Biochemist: The target is the putative mRNA interferase YoeB from Bacteroidota: MEVVYKEKALKDLLYWKKSGDLNAQHKISKLVYDIQLHPKTGLGKPEELKYELSGLWSRKIDKKNRLIYEIHKDCIHILSMLGHYSDK

The starting binder is an antibody Fv: VH: QVQLQQSGAELAKPGASVNLSCKASGYTFTNYFMHWVKQRPGQGLEWIGYILPRLDYTSYNQQFKDKATLTADKSSSTAYMQLSRLTYEDSSVYYCARATVIALTFAGPMDVWGTGTTVTVSS VL: DVLMTQIPLSLPVSLGDQASISCRSSQNIDVNIGFTALEWYLQKPGQSPKLLIYKASNRFSGVPDRFSGSGSGTDFTLKISRVEAEDLGVYYCFQNKDDPFTFGSGTKLEIK

Predicted complex (target, then binder):
């Protein structure tokens, strides 16, 4: 499946690149690959989100950060990868 | 079909500036890096820099930081490189090349290249 | 800056020969296990460069299987099992781990 990084996700990738956090970068890469193979199962405790975030999916990067994505017929849209959706 | 169409040959005098264009088609322009690469006559390839059009984010080889300015027009799917204060050493072929976004390295491989634009600096 | 050193600079061959091109980086360019930011490009005479290999060993779509890449860390090799006329040109290695990204000096594959 093709991967499309939305604007927020691109900014977040740039943040991770500049941070030098190789563990997070490695985890994000594994998650994106795993999502491409099986979008609803696998690494990082896949979870379908509810309420205002309904239709979106989450994978765990670390304690503070989640990868948020949307599943389409022939592609995956990565929406964000910095912060947690429950942090208001 | 993914294509990168570069502007035609440029003839300029020392001290002038030129603006090179690279028009993208067949893909979503803002979702890919656009790299620029220099090749002097009979010599190898030098990486100039890239732009990520979605963010207007640029990265430059330090050797070109004061020579090249990279911009992008999202509405026309066109990347630009301005070369300023031209010298004879700027006479080269200049390529644009796109690359995908990859989480580990940010910029992936340059999988599509333009046809090149020849710049000749001559008095 | 990561210096990319290619050997040889010129490689004369006969058609059907095996060819081997070496590239060495001045720093380790592994990003993680199984991902090395090393690419190979071919520039045929009068043409733009074309991607052959990425991640040190992955053939790009449409690249014949007579091309193979290998290596990790600092030492990399491109092999052509049986050279054909369309393989002639200049081969460049390229690292995209660290800014500035850098090309090797090139290896010209040419007929004896």
């Amino acid at each position: 499946m093709e991967v499309v990084y939305k604007e927020k996700a691109l900014k977040d990738l740039l943040y991770w690149k500049k941070s030098g956090d190789l563990n997070a970068q490695h985890k994000i890469s594994k998650l994106v690959y795993d999502i491409q193979l099986h979008p609803k199962t696998g690494l990082g405790k896949p979870e379908e989100l509810k309420y205002e975030l309904s239709g979106l999916w989450s994978r765990k990067i670390d304690k503070k950060n989640r990868l948020i994505y949307e599943i389409h017929k022939d592609c995956i849209h990565i929406l964000s990868m910095l912060g947690h959706y429950s942090d208001k | 079909q993914v294509q990168l169409q570069q502007s035609g040959a440029e003839l300029a005098k020392p001290g002038a500036s030129v603006n090179l264009s690279c028009k993208a088609s067949g893909y979503t322009f803002t979702n890919y890096f656009m790299h620029w690469v220099k090749q002097r006559p009979g010599q190898g390839l030098e990486w100039i820099g890239y732009i990520l059009p979605r963010l207007d984010y640029t990265s430059y080889n330090q050797q070109f930081k004061d020579k090249a300015t990279l911009t992008a027009d999202k509405s026309s799917s066109t990347a630009y490189m301005q070369l300023s204060r031209l010298t004879y050493e700027d006479s080269s072929v200049y390529y644009c090349a796109r690359a995908t976004v990859i989480a580990l390295t940010f910029a992936g491989p340059m999988d599509v290249w333009g046809t090149g634009t020849t710049v000749t600096v001559s008095s | 800056d990561v210096l990319m050193t290619q050997i040889p600079l010129s490689l004369p061959v006969s058609l059907g020969d095996q060819a081997s091109i070496s590239c060495r980086s001045s720093q380790n360019i592994d990003v993680n296990i199984g991902f090395t930011a090393l690419e190979w490009y071919l520039q045929k005479p009068g043409q733009s460069p074309k991607l052959l290999i990425y991640k040190a060993s992955n053939r790009f779509s449409g690249v014949p299987d007579r091309f193979s890449g290998s290596g990790s860390g600092t030492d990399f090799t491109l092999k052509i099992s049986r050279v054909e006329a369309e393989d002639l040109g200049v081969y460049y290695c390229f690292q995209n781990k660290d800014d500035p990204f850098t090309f090797g000096s090139g290896t010209k594959l040419e007929i004896k």

Where do they meet?

Structural biologist: Mostly on the target's helices. Numbering each chain sequentially, CDR-H2 lies against target Glu7, Leu10, Lys11, Leu14 and Lys18. CDR-H3 reaches from target Tyr5 across Leu13 to Gln25 and Ser29, and CDR-L1 meets target His26. All the structures and binding changes here are computed predictions, not laboratory measurements.

Biochemist: Characterise the binding outcome of VH Thr105→Pro.

Structural biologist: Predicted binding is greatly impaired. This CDR-H3 threonine only grazes target Lys17, yet with proline the complex has no reliable placement. Proline restricts the backbone, so it may disturb the loop's shape.

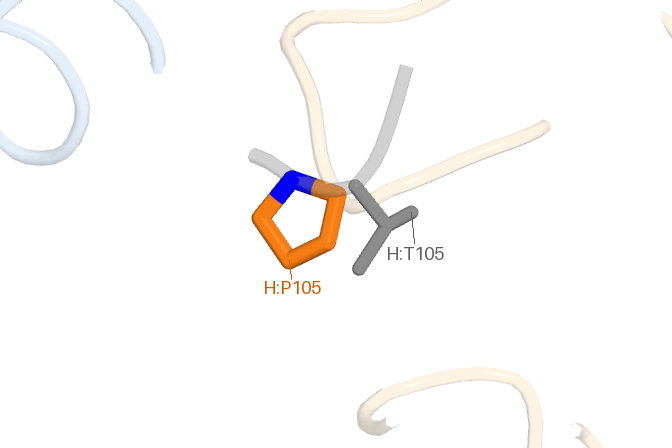
VH Thr105→Pro, with the old side chain gray and the new one orange; target residues, blue in other close-ups, are too distant to draw. Here and below, any dashes link polar atoms that lie close in one sampled model; the description keeps to bonds found in a majority of the models.

Biochemist: So if I introduce VH Leu52→Met, Leu55→Trp and Tyr57→Asp, does binding go down?

Structural biologist: Yes, it is predicted to drop sharply. In the parent's CDR-H2, VH Leu52 rests on target Leu10, VH Leu55 on target Leu10 and Lys11, and VH Tyr57 on target Leu14 and Lys18. The variant cannot be placed confidently. Tryptophan may crowd this largely nonpolar patch and aspartate may leave it uncovered, but their effects are not separated.

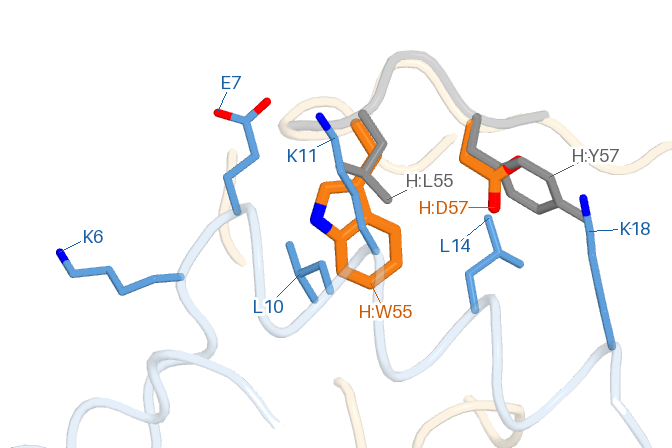
VH Leu55→Trp and Tyr57→Asp laid onto the parent's pose, near target Leu10, Lys11, Leu14 and Lys18.

Biochemist: Is the variant with VH Thr100→Pro, VH Ile102→Leu and VL Gly34→Asp better, worse or the same as the parent?

Structural biologist: Better, by prediction, and it becomes the parent. None of the three old residues touches the target consistently, and afterwards only VH Leu102 brushes target Leu13. The edits might shape CDR-H3 or CDR-L1 favorably, but the contacts neither explain the gain nor single out an edit.

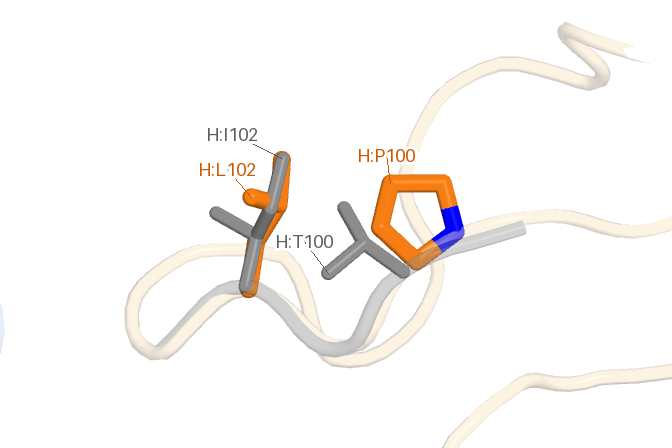
VH Ile102→Leu and Thr100→Pro, with no target residue near enough to draw.

Biochemist: What's VH Asn31→Tyr likely to do to binding?

Structural biologist: Likely nothing, as the prediction is about level. In CDR-H1, asparagine lightly touches Val4 and Tyr5 on a target strand, whereas tyrosine settles against that valine. The larger nonpolar surface brings no evident benefit, so the parent stays.

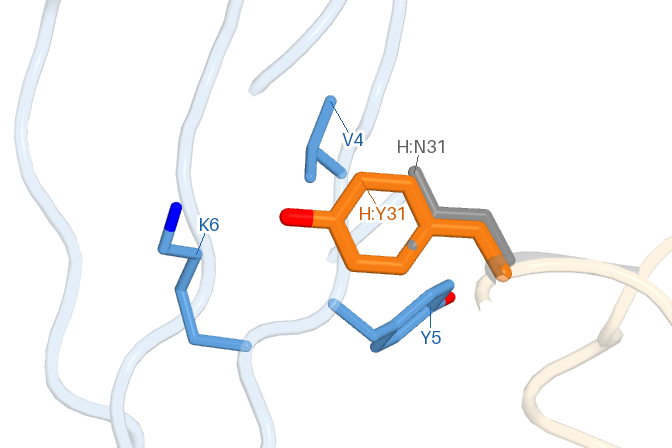
VH Asn31→Tyr beside target Val4, Tyr5 and Lys6.

Biochemist: If you tried VH Arg54→Tyr, VH Ala103→Met and VL Asn32→Trp, what would you anticipate?

Structural biologist: A decline in predicted binding. VH Tyr54 keeps arginine's contacts with target Glu7 and Leu10 and adds Lys6. In CDR-H3, VH Met103 adds target Leu13 to alanine's partners, Ile28 and Ser29. VL Trp32 trades a hydrogen bond to target His26 for packing against Leu22, Asn23 and His26, and the VL Lys97 backbone gains a hydrogen bond to target Lys17. More contact need not mean a better fit.

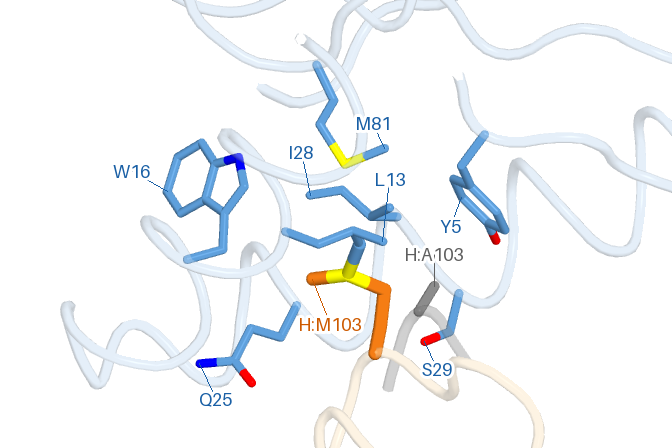
VH Ala103→Met among target residues including Leu13, Ile28 and Ser29.

Biochemist: Does the variant with VH Tyr57→Leu, VH Leu104→Phe and VL Asn32→Asp lose affinity?

Structural biologist: Yes, modelled affinity falls. VH Leu57 keeps target Leu14 but loses Lys18. VH Phe104 adds target His26 to Gln25 and Ser29, and VL Asp32 retains the hydrogen bond to that histidine. Elsewhere, VH Ala103 shifts from target Ile28 to Val32, and VH Arg54 hydrogen-bonds to the backbone of target Tyr5. The shorter reach of VH Leu57 or the CDR-H3 shift could be responsible.

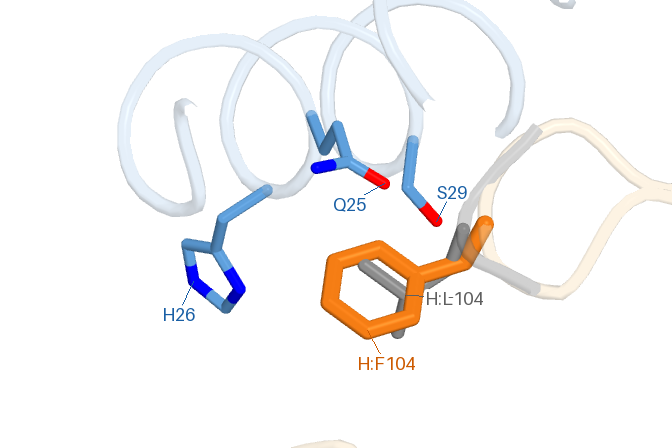
VH Leu104→Phe beside target Gln25, His26 and Ser29.

Biochemist: Characterise the outcome of VH Ala103→Met alone.

Structural biologist: Severely impaired binding, as computed. Methionine again reaches target Leu13 while keeping Ile28 and Ser29. I infer that alanine's small methyl group lets the loop sit close to the helix, where a long side chain fits awkwardly. The milder decline earlier suggests that the accompanying edits partly offset this one.

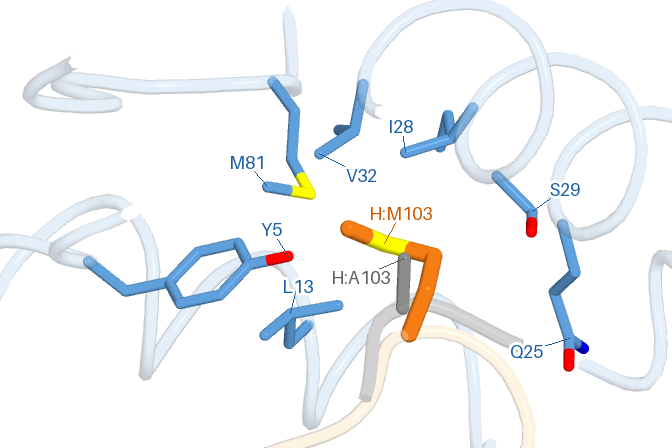
VH Ala103→Met with target residues including Leu13, Ile28, Ser29 and Val32.

Biochemist: So if I introduce VH Leu55→Phe, does binding go down?

Structural biologist: Yes, the predicted drop is large. Leucine lies against target Leu10 and Lys11, while the phenylalanine variant has no dependable binding geometry. Both side chains are hydrophobic, so the ring's size or shape is the likelier problem.

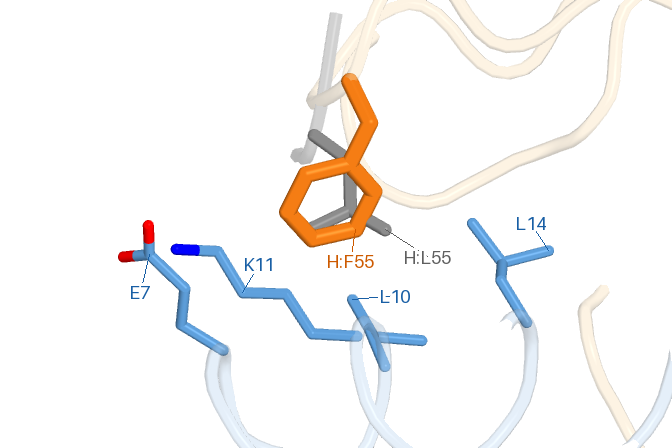
VH Leu55→Phe near target Glu7, Leu10, Lys11 and Leu14.

Biochemist: Is VH Leu55→Pro better, worse or the same as the parent?

Structural biologist: Far worse in the prediction. Proline keeps target Lys11 but loses Leu10, and neighboring VH Arg54 loses that leucine too. Proline's short reach and constrained backbone probably leave the patch poorly covered.

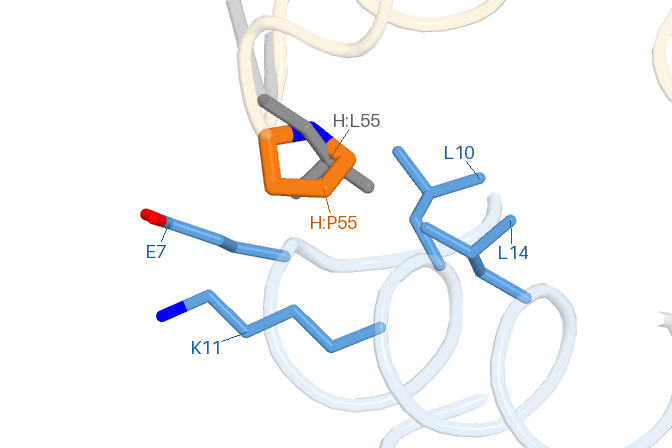
VH Leu55→Pro near target Glu7, Leu10, Lys11 and Leu14.

Biochemist: What's VH Val101→Ser likely to do?

Structural biologist: It is expected to diminish binding greatly. This CDR-H3 valine nestles against target Tyr5 and Leu10, bridging strand and helix, and with serine no convincing arrangement emerges. A small polar side chain presumably cannot replace that hydrophobic packing.

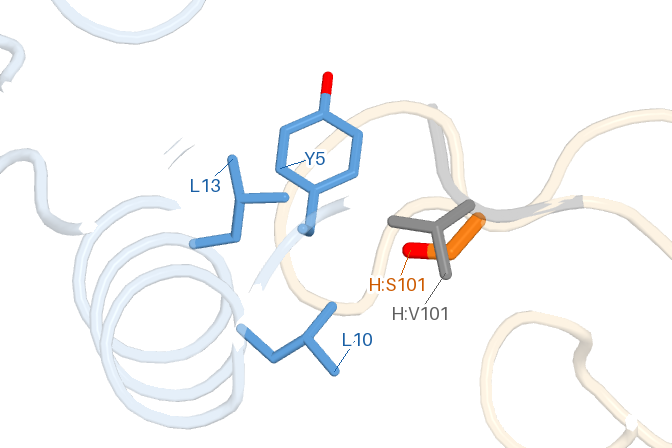
VH Val101→Ser laid onto the parent's pose, with target Tyr5, Leu10 and Leu13.

Biochemist: If you tried VH Leu55→Tyr, VH Ala103→Phe and VL Asn32→Val, what would you anticipate?

Structural biologist: A steep decline in computed binding. In the parent, VH Leu55 meets target Leu10 and Lys11, VH Ala103 meets target Ile28 and Ser29, and VL Asn32 hydrogen-bonds to target His26. The variant's placement is too uncertain to assign contacts. Valine's side chain cannot make that bond, and both rings occupy positions where bulk has already fared badly, so any of the three could contribute.

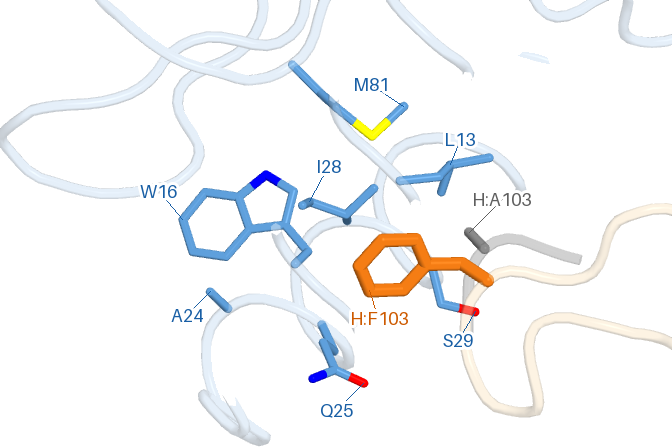
VH Ala103→Phe among target residues including Leu13, Trp16, Ile28 and Ser29.

Biochemist: Does the VH Phe106→Trp variant lose affinity?

Structural biologist: No, predicted affinity is roughly preserved. Either ring at this CDR-H3 position lies across target Leu13, Leu14 and Lys17. There seems to be room for a larger aromatic but no reward for it, and the parent keeps phenylalanine.

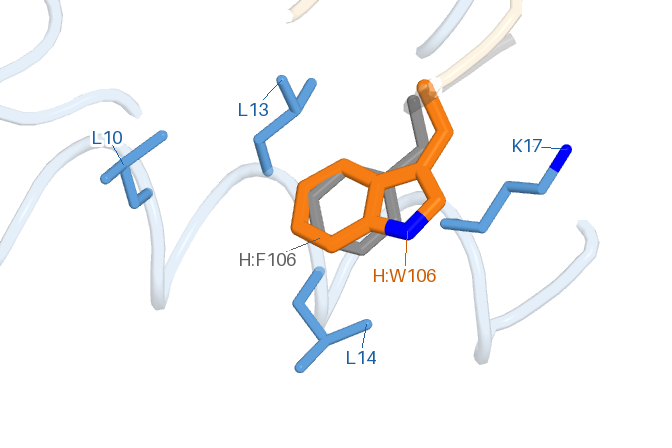
VH Phe106→Trp with target Leu10, Leu13, Leu14 and Lys17.

Biochemist: Characterise the outcome of VH Arg54→Gly.

Structural biologist: Predicted binding improves, and this becomes the parent. Arginine presses against target Glu7 and Leu10, which glycine only skims. Meanwhile VH Asn31 now packs against target Val4 and Tyr5 and hydrogen-bonds to that tyrosine's backbone, although VH Val101 loses its contact with the tyrosine. Removing a long side chain may let CDR-H1 settle onto the strand.

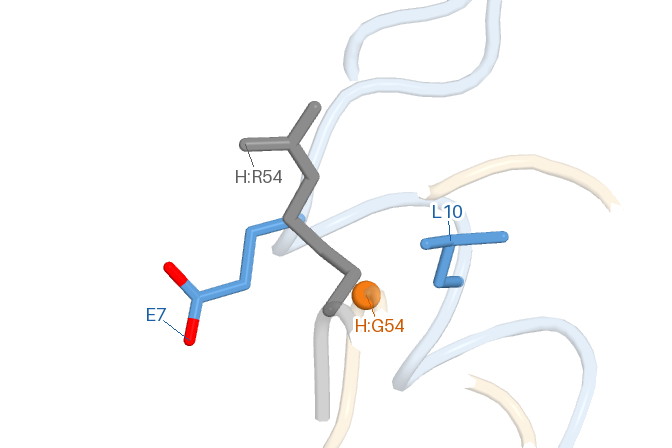
VH Arg54→Gly beside target Glu7 and Leu10.

Biochemist: So if I introduce VH Thr28→Lys, Thr30→Asp and Phe106→Ile, does binding go down?

Structural biologist: Yes, modelled binding drops a long way. In CDR-H1, VH Lys28 leans on target Val4, where threonine just grazes target Glu2 and Val4, and VH position 30 remains marginal to target Leu10. VH Ile106 loses target Leu13 and hardly reaches Leu14 and Lys17. The parent's hydrogen bond from the VH Leu104 backbone to target Gln25 also goes, though VL Asn32 gains packing against target His26. Losing the broad aromatic face is a plausible cause, but is not isolated.

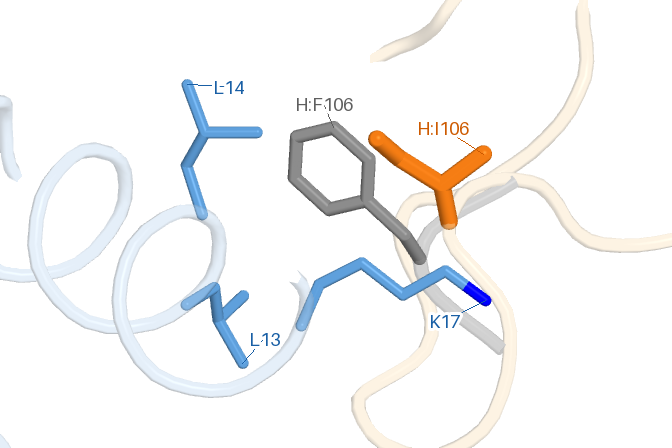
VH Phe106→Ile with target Leu13, Leu14 and Lys17.

Biochemist: Is VH Leu52→Phe better, worse or the same as the parent?

Structural biologist: Much worse, by prediction. In this parent the leucine makes only glancing contact with target Leu10. Phenylalanine engages it more fully, but the hydrogen bond between the VH Leu104 backbone and target Gln25 disappears. Extra bulk in CDR-H2 may alter how CDR-H3 sits.

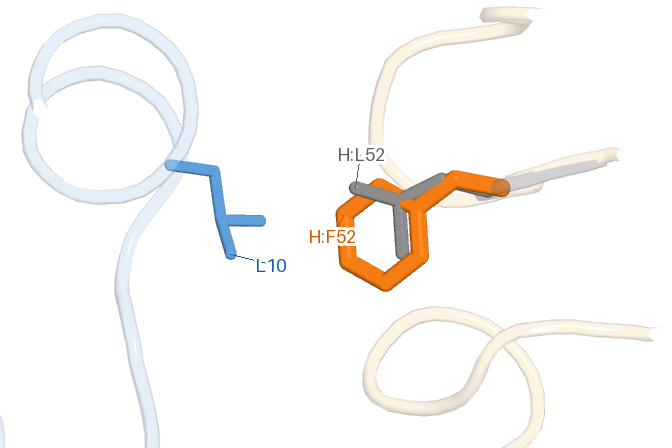
VH Leu52→Phe beside target Leu10.

Biochemist: What are VH Asn31→Lys, VH Gly54→Leu and VL Asn32→Ser likely to do together?

Structural biologist: They are predicted to diminish binding sharply. VH Lys31 gives up asparagine's packing and hydrogen bond on the strand and brings a positive charge near target Lys6, which may repel it. VH Leu54 fills out the contact with target Glu7 and Leu10, as VL Ser32 does with target His26. VH Val101 and Leu104 gain packing, but VH Leu55 loses target Leu14, and the hydrogen bond to target Gln25 goes. I suspect the disrupted strand contact, though the edits cannot be judged separately.

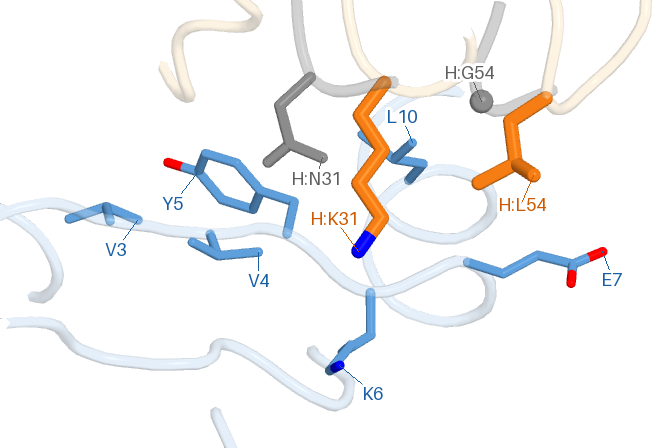
VH Asn31→Lys and Gly54→Leu near target Val4, Tyr5, Lys6, Glu7 and Leu10.

Biochemist: If you tried VH Thr105→Pro in the present parent, what would you anticipate?

Structural biologist: An improvement in predicted binding, so the edit is kept. Neither residue holds a lasting contact with the target. Nearby, VH Val101 exchanges target Leu10 for Tyr5 and Leu13. The VH Leu104 backbone loses its hydrogen bond to target Gln25, so losing that bond is unlikely by itself to explain the earlier declines.

The same edit fares very badly in the starting design. Proline's rigidity may suit the loop only alongside one or more of the edits adopted since.

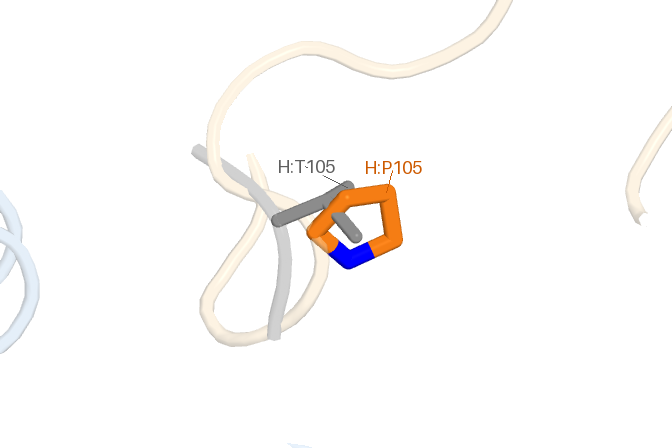
VH Thr105→Pro, with no target residue close enough to draw.

Biochemist: Which design is best overall?

Structural biologist: That variant, which carries VH Arg54→Gly, Thr100→Pro, Ile102→Leu and Thr105→Pro, plus VL Gly34→Asp. Its interface is confidently modelled, and it is predicted to bind far better than the start.

Its sequence is: VH: QVQLQQSGAELAKPGASVNLSCKASGYTFTNYFMHWVKQRPGQGLEWIGYILPGLDYTSYNQQFKDKATLTADKSSSTAYMQLSRLTYEDSSVYYCARAPVLALPFAGPMDVWGTGTTVTVSS VL: DVLMTQIPLSLPVSLGDQASISCRSSQNIDVNIDFTALEWYLQKPGQSPKLLIYKASNRFSGVPDRFSGSGSGTDFTLKISRVEAEDLGVYYCFQNKDDPFTFGSGTKLEIK

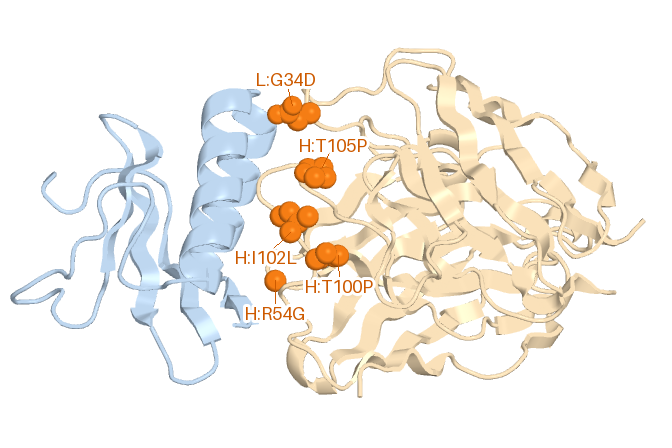
The whole final complex, with the target pale blue, the binder pale orange and side chains that differ from the start as orange spheres.

Biochemist: What does this target want from a binder?

Structural biologist: The predictions favor closely fitted hydrophobic side chains over the helices. VH Leu55 covers target Leu10, Lys11 and Leu14, with VH Tyr57 also on the last of these. Nonpolar VH Val101 meets target Tyr5 and Leu13, and an aromatic at VH 106, phenylalanine or tryptophan, spans target Leu13, Leu14 and Lys17. Small VH Ala103 fits against target Ile28 and Ser29, with VH Leu104 on target Gln25 and His26.

Along the strand they favor neutral polar partners: VH Thr28 hydrogen-bonds to target Glu2, and VH Asn31 to the backbone of target Tyr5.

They disfavor rings at VH 55, phenylalanine at VH 52, bulk at VH 103 and serine at VH 101. Lysine at VH 31 and isoleucine at VH 106 are suspect, though seen only in combinations. The predicted gains come from residues that scarcely touch the target, such as VH Gly54 and the CDR-H3 prolines together with their companion edits. That argues for keeping the main contacts, adjusting the loops that present them, and judging each edit in its own parent.